Scientist: How does a binder cover a greasy patch bordered by acidic side chains? That is the problem at this site on the hydrogenase maturation factor HypA.

The target is: MHELSIAHQLVELAVENADRMGLRRVTALHVRVGALSGVVQEALRFAYDIAAAGTAVEGARLIIEDVPVVIYCPACRAERSLPAPVPARCPVCGTPSGDVRAGRELELYALEGEADEEGNR

The starting 88-residue minibinder is: SREEAERELEAKTKLKRKMLGFFEFRLKNAEDEEAREFFRRIIRRLRETLERAEDKSQKELVEIFKEFYRESDEFLDRKERERAARNQ

Predicted complex (target, then binder):
């Protein structure tokens, strides 16, 4: 439960990538958060606002994309999206599976922003 | 200039409100009375500290907040360990 540390890391990464991309203003951060990440999204939103204060991304929106838990069911030979993070059982046939294919994400996926206009002459 | 000072004050006021809002959210979602009492005390202490921090920059306010957040995180980690121990 380290939402403030996570928020600082996301902000730092966003600032670094914005500089690399030549953005003069960042308007949004797109973050994928898996159901198994252990992150409470509302706490992350508060922590993000605090971490972004005084940085180049202050005021940029935090857009969270939920990623459900997906397991591979060996009995069905199919990937199954779980309605809840636990138990890790196929929702169709009930077979337990530890083969998690999605749901652990915690990553900055994309930035939205305005490019430096001086270079477009 | 006056306009820059007013924007800075407004930004710090919003930041302080968000800092308190974080712990108000945790209080709202607290699972038992021990946790509710803990977050009430955190909120009270943070509010008093922020009221005395009018000369601090936004970065200094974040450093102050980090200490309260750390204390809160340690409390929640302890509660989680106690819950795990009971479920074994």
């Amino acid at each position: 439960m380290h939402e403030l540390s996570i928020a600082h890391q996301l902000v730092e990464l966003a600032v670094e990538n914005a500089d690399r991309m030549g953005l003069r203003r960042v308007t949004a951060l797109h973050v994928r958060v898996g159901a198994l990440s252990g992150v409470v999204q509302e706490a992350l939103r508060f922590a993000y606002d605090i971490a972004a204060a005084g940085t180049a991304v202050e005021g940029a929106r935090l857009i969270i994309e939920d990623v459900p838990v997906v397991i591979y069911c060996p009995a069905c030979r199919a990937e199954r999206s779980l309605p809840a993070p636990v138990p890790a059982r196929c929702p169709v046939c009930g077979t337990p599976s530890g083969d998690v294919r999605a749901g652990r994400e915690l990553e900055l996926y994309a930035l939205e922003g305005e490019a430096d206009e001086e270079g477009n002459r | 200039s006056r306009e820059e000072a007013e924007r800075e004050l407004e930004a710090k006021t919003k930041l302080k409100r968000k800092m308190l809002g974080f712990f108000e959210f945790r209080l709202k979602n607290a699972e038992d009375e021990e946790a509710r009492e803990f977050f009430r005390r955190i909120i009270r202490r943070l509010r008093e500290t922020l009221e005395r921090a009018e000369d601090k920059s936004q970065k200094e306010l974040v450093e102050i907040f980090k200490e309260f957040y750390r204390e809160s995180d340690e409390f929640l980690d302890r509660k989680e360990r106690e819950r795990a121990a009971r479920n074994q």

Colleague: Every structure and outcome here is computed rather than measured. On the binder's first helix, Leu15 and Met19 meet target Ile50, while Phe22 and Phe25 cover target Ala43 and Phe46. Binder Lys18 and Arg26 form salt bridges with target Asp49 and Glu3, respectively. From the third helix, Phe65, Lys66 and Tyr69 reach HypA's N-terminal helix.

Scientist: Does putting valine in place of binder Leu15 and threonine in place of Asp77 hurt or help?

Colleague: It hurts predicted binding, so the start remains the parent, our best design so far. Leu15 rests against target Ile50 and Ala53, while Asp77 has no steady partner. The variant cannot be placed reliably. Shorter valine may fall short of the patch, though the edits are not separated.

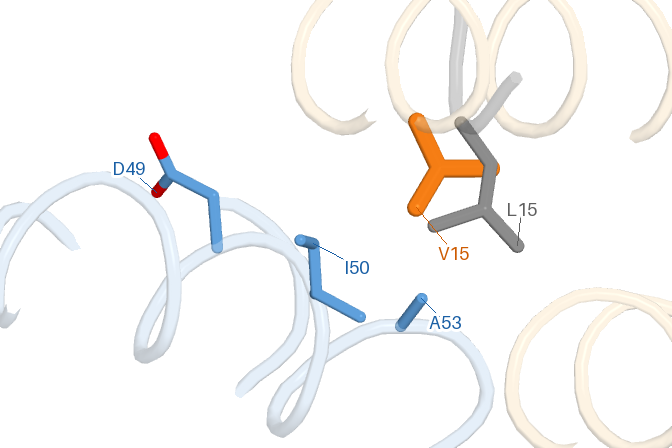
Valine in place of Leu15 near target Asp49, Ile50 and Ala53, with the old side chain gray, the new orange and target residues blue. Throughout, dashed lines are the polar contacts of just the one model drawn; the text counts only contacts that most of the models share.

Scientist: Is it favourable or unfavourable to put lysine in place of Phe25, asparagine in place of Val62, histidine in place of Lys66 and threonine in place of Tyr69?

Colleague: Unfavourable, as modelled. In the parent, Phe25 covers target Val40, Glu42, Ala43 and Phe46, Lys66 meets target His8, and Tyr69 hydrogen-bonds to target Glu3 and Leu4. No dependable complex emerges. Putting a charge on the hydrophobic patch is one plausible cause.

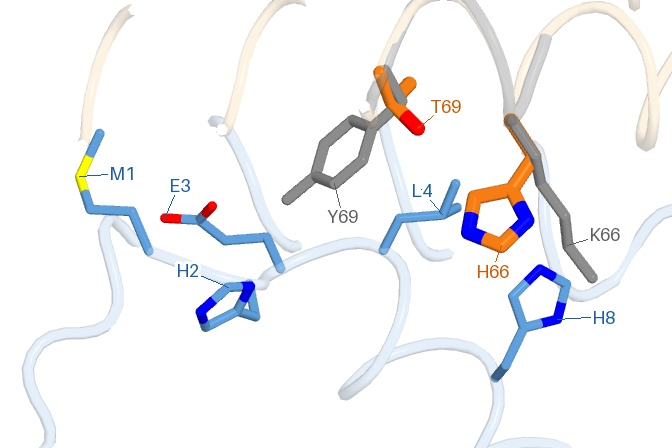
Threonine in place of Tyr69 and histidine in place of Lys66, laid onto the parent's pose near target Glu3, Leu4 and His8.

Scientist: With lysine in place of Ala11 and tyrosine in place of Leu76, is affinity gained or lost?

Colleague: Neither; predicted affinity is about the same, and the parent stays. Lys11 lies against target Glu58, which alanine only grazes, but forms no salt bridge. Neither residue at binder position 76 steadily engages HypA.

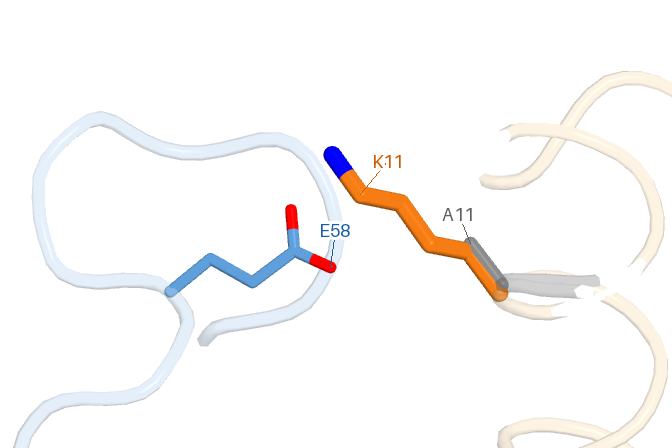
Lysine in place of Ala11, beside target Glu58.

Scientist: True or false: aspartate in place of Gln58 with isoleucine in place of Tyr69 makes a weaker binder.

Colleague: True, it is predicted to be weaker. Gln58 brushes target Ala53, Gly54 and Glu58, so aspartate might be repelled by that glutamate. Isoleucine also lacks tyrosine's hydrogen-bonding hydroxyl, but the variant's placement is too uncertain to show what matters.

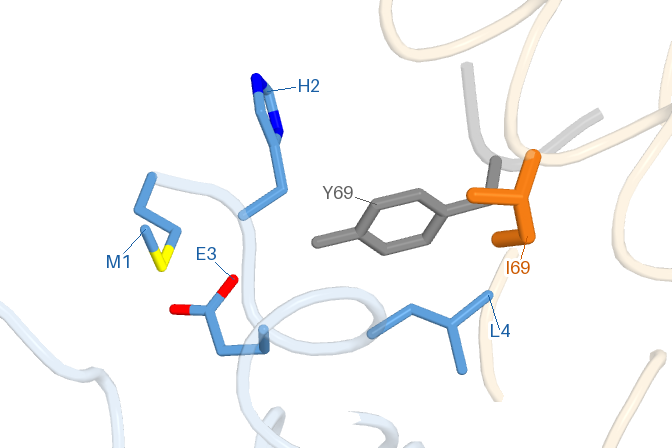
Isoleucine in place of Tyr69, near target Met1, His2, Glu3 and Leu4.

Scientist: Does leucine in place of Lys18, with serine in place of Tyr69, hurt or help?

Colleague: It helps in the predictions, and this becomes the parent. Leu18 gives up the salt bridge to target Asp49 but lies against both Asp49 and Ile50. Ser69 loses tyrosine's hydrogen bonds while still touching target Leu4. Meanwhile, target His2 gains a contact with binder Asp73 and a hydrogen bond with Asp77. Added hydrophobic cover may help, or a smaller residue may let the third helix settle closer; neither edit can claim the credit alone.

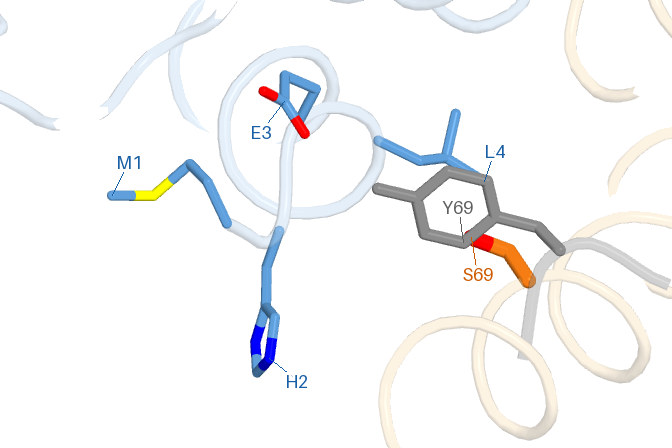
Serine in place of Tyr69, near target Met1, His2, Glu3 and Leu4.

Scientist: Is arginine in place of Gln58 favourable or unfavourable?

Colleague: Strongly favourable for predicted binding, and it is carried forward. Glutamine only skims target Ala53 and Gly54, whereas the long, positive arginine forms a salt bridge with target Glu58. As this step has a single edit, the gain belongs to arginine, probably through that charge pair.

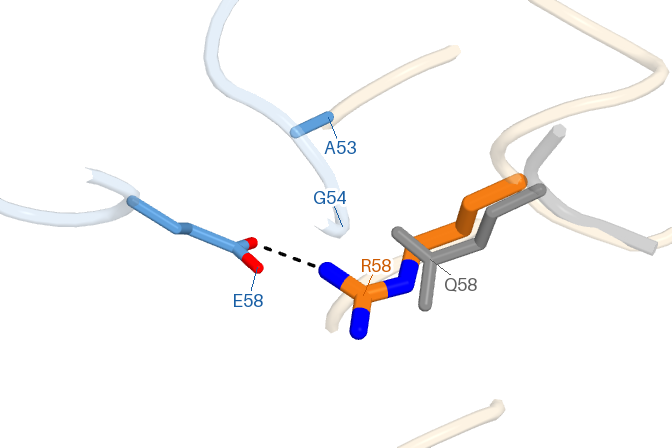
Arginine in place of binder Gln58, near target Ala53, Gly54 and Glu58.

Scientist: Does glutamine in place of Val62, with histidine in place of Asp73, gain or lose affinity?

Colleague: It loses predicted affinity. Val62 lightly touches target His8 and Ile50; Gln62 hydrogen-bonds to the backbone of target Ile50 and Ala53. His73 reaches target Met1 as well as His2. But binder Leu15 loses target Ala53, and Asp77 loses its bond to target His2. The new contacts apparently fail to repay those losses.

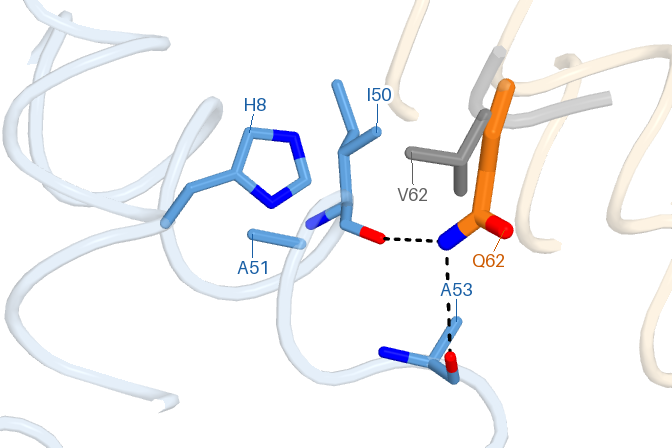
Glutamine in place of Val62, near target His8, Ile50 and Ala53.

Scientist: True or false: binding weakens with leucine in place of Phe22, glycine in place of Lys59, tryptophan in place of Phe65 and asparagine in place of Ser69.

Colleague: True, it is expected to be far weaker, with no trustworthy arrangement on HypA. In the parent, Phe22 covers target Ala43 and Phe46, Phe65 spans target Leu4 and Ile50, and Ser69 meets that same leucine. Reshaping them together could spoil the fit, and glycine may loosen the helix.

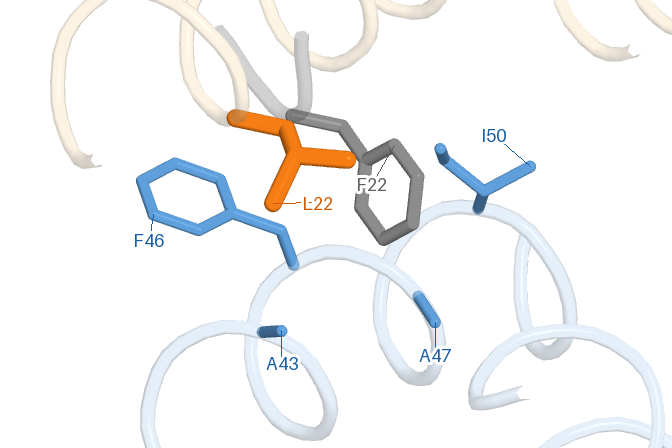
Leucine in place of Phe22, near target Ala43, Phe46, Ala47 and Ile50.

Scientist: Does phenylalanine in place of Gly21, with histidine in place of Arg58, hurt or help?

Colleague: It hurts modelled binding badly, leaving the docking uncertain. Histidine, shorter and mostly neutral, is unlikely to preserve arginine's bridge to target Glu58. Gly21 just grazes target Phe46, where an added ring might cause crowding.

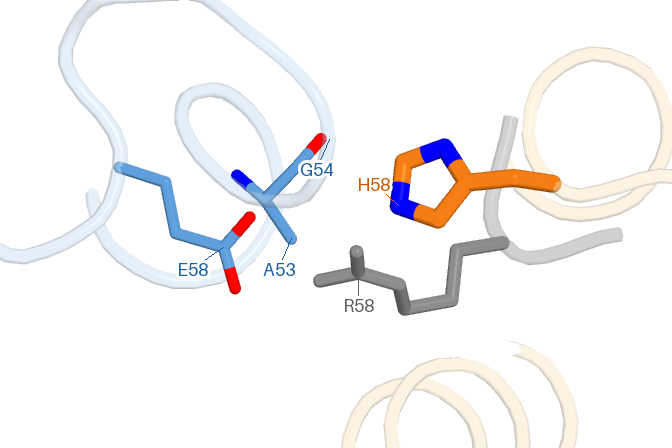
Histidine in place of Arg58, near target Ala53, Gly54 and Glu58.

Scientist: Is isoleucine in place of both Val62 and Ser69 favourable or unfavourable?

Colleague: Very unfavourable, by prediction. Val62 sits at the edge of target His8 and Ile50, and Ser69 against target Leu4. Bulkier, branched side chains may hold the third helix away, though there is no reliable complex to confirm it.

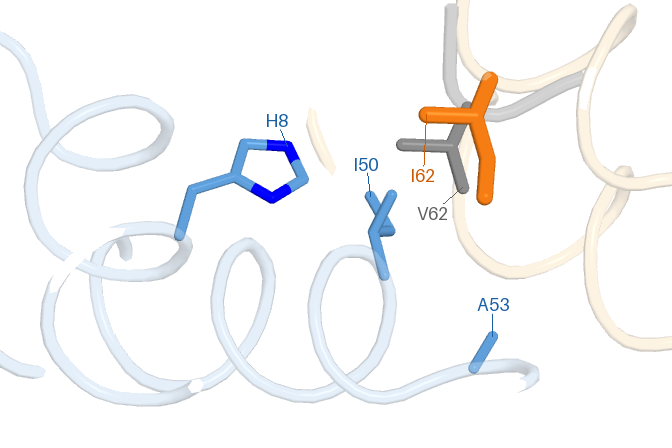
Isoleucine in place of Val62, near target His8, Ile50 and Ala53.

Scientist: With leucine in place of Gly21 and tyrosine in place of Phe25, does affinity rise or fall?

Colleague: Computed affinity falls sharply. Leu21 makes fuller contact with target Phe46, but Tyr25 keeps only target Glu42 and Phe46, losing Val40 and Ala43. Binder Leu18 also leaves target Asp49, and Phe22 leaves target Ala43. The extra bulk or the hydroxyl may displace the first helix.

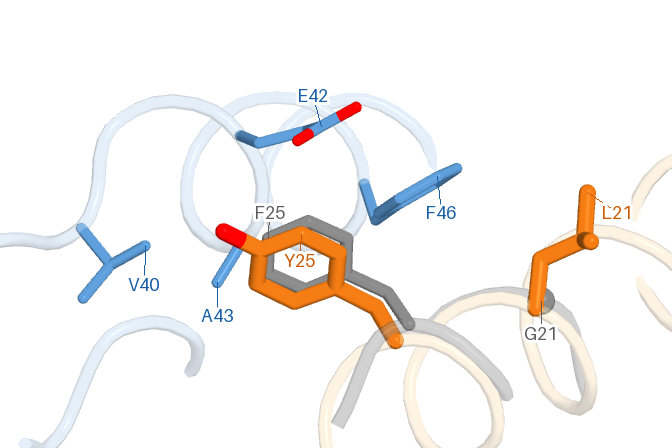
Tyrosine in place of Phe25 and leucine in place of Gly21, near target Val40, Glu42, Ala43 and Phe46.

Scientist: True or false: tyrosine in place of Phe65 with leucine in place of Lys66 weakens binding.

Colleague: True, and the predicted loss is large, with no clear binding geometry. Phe65 lies against target Leu4 and Ile50, whose side chains offer a hydroxyl no partner. Leucine may also fail to reproduce Lys66's contact with target His8.

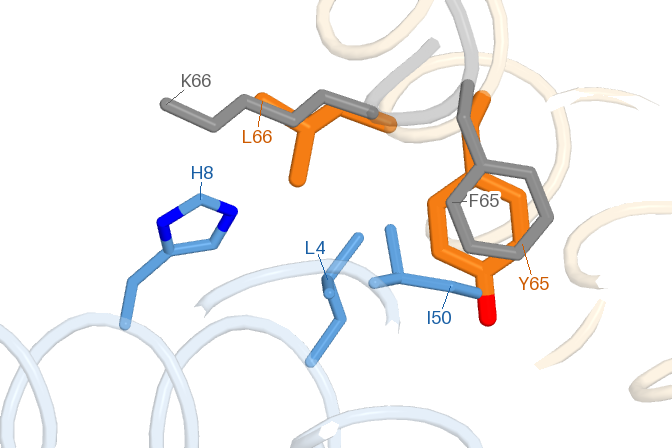
Tyrosine in place of Phe65 and leucine in place of Lys66, near target Leu4, His8 and Ile50.

Scientist: Take serine in place of Leu15, histidine in place of Arg58, tyrosine in place of Val62 and leucine in place of Ser69. Does that hurt or help?

Colleague: It hurts greatly in the predictions, and the placement is unresolved. This step threatens Leu15's cover of target Ile50 and Ala53 and Arg58's salt bridge, while adding bulk near target His8 and Leu4. Any of these could contribute.

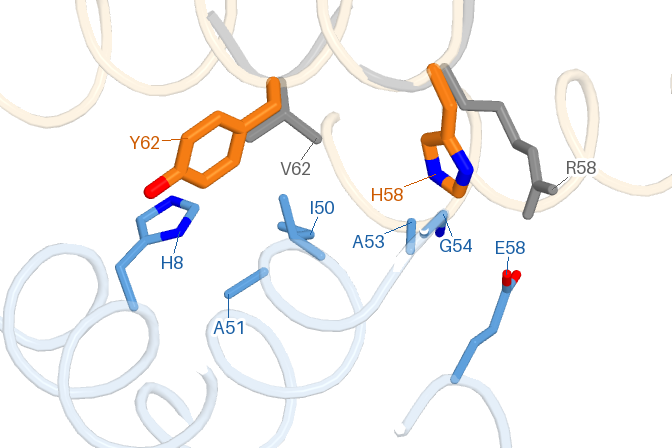
Histidine in place of Arg58 and tyrosine in place of Val62, laid onto the parent's pose near target His8, Ile50 and Glu58.

Scientist: Is glutamate in place of Phe25 favourable or unfavourable?

Colleague: Highly unfavourable for computed binding. Glu25 still touches target Glu42 and Phe46, but loses Val40 and Ala43 and brings its negative charge close to Glu42. Lost hydrophobic cover and repulsion probably act together.

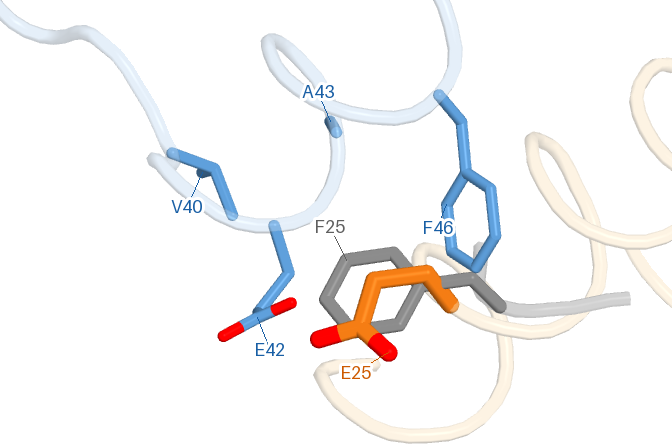
Glutamate in place of Phe25, near target Val40, Glu42, Ala43 and Phe46.

Scientist: Does tyrosine in place of Phe22, with glutamate in place of Asp73, gain or lose affinity?

Colleague: It loses affinity, as modelled. Tyr22 retains target Ala43 and Phe46. Glu73 keeps touching target His2 and adds hydrogen bonds to His2, Ser5 and the Leu4 backbone. These contacts do not explain the loss.

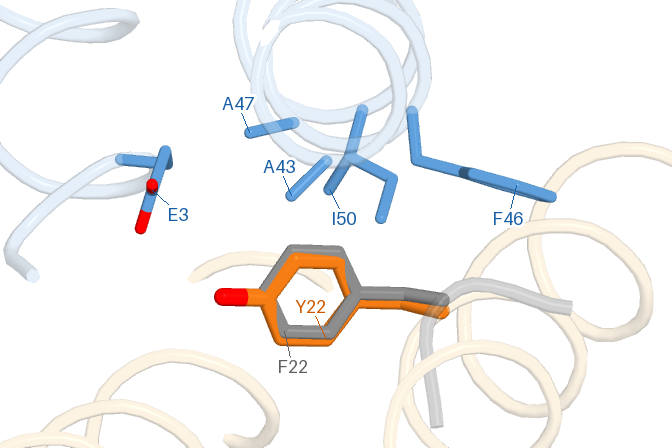
Tyrosine in place of Phe22, near target Glu3, Ala43 and Phe46.

Scientist: True or false: binding weakens with methionine in place of Phe22, glutamate in place of Lys28, tyrosine in place of Phe38 and leucine in place of Ile42.

Colleague: False, it is predicted to strengthen, and all four edits are kept. Met22 retains target Phe46 and trades Ala43 for Ala47, so a flexible hydrophobic chain may fit well here. The other three have no steady target contact before or after, but could affect the binder's fold, so the credit cannot be assigned.

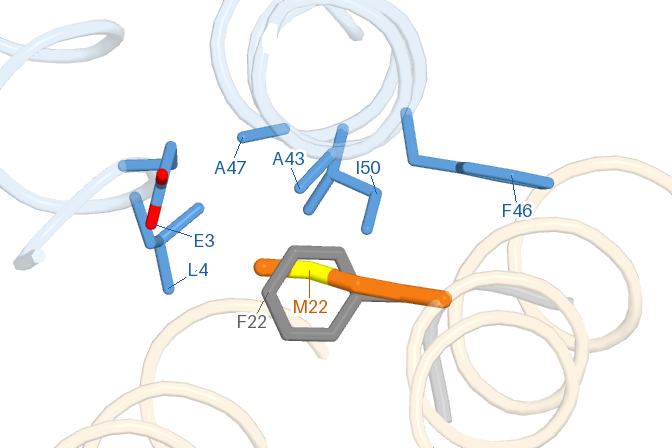
Methionine in place of Phe22, near target Ala43, Phe46 and Ala47.

Scientist: Which design is best overall?

Colleague: That one, carrying Leu18, Met22, Glu28, Tyr38, Leu42, Arg58 and Ser69. It is predicted to bind far better than the start, with a confidently modelled interface.

Its sequence is: SREEAERELEAKTKLKRLMLGMFEFRLENAEDEEAREYFRRLIRRLRETLERAEDKSRKELVEIFKEFSRESDEFLDRKERERAARNQ

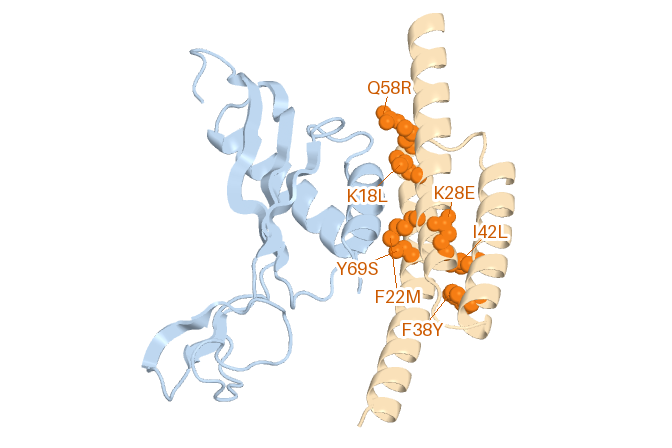
The final complex, with HypA pale blue, the binder pale orange and side chains that differ from the start as orange spheres.

Scientist: So what does HypA want from a binder?

Colleague: The predictions favour a hydrophobic centre: binder Leu15, Leu18, Met19 and Phe65 around target Ile50, with Met22 and Phe25 against target Phe46. Around it, they favour complementary polar partners: Arg58 for target Glu58, the clearest single gain, Arg26 for target Glu3, and Asp73 and Asp77 for target His2. Binder Lys66 meets target His8, and small Ser69 sits by target Leu4.

They disfavour charge at binder position 25, most clearly glutamate. Judging only from combined edits, they also discourage tyrosine at 22, 25 or 65, shortening Leu15, replacing Arg58 with histidine, and enlarging Gly21 or Val62.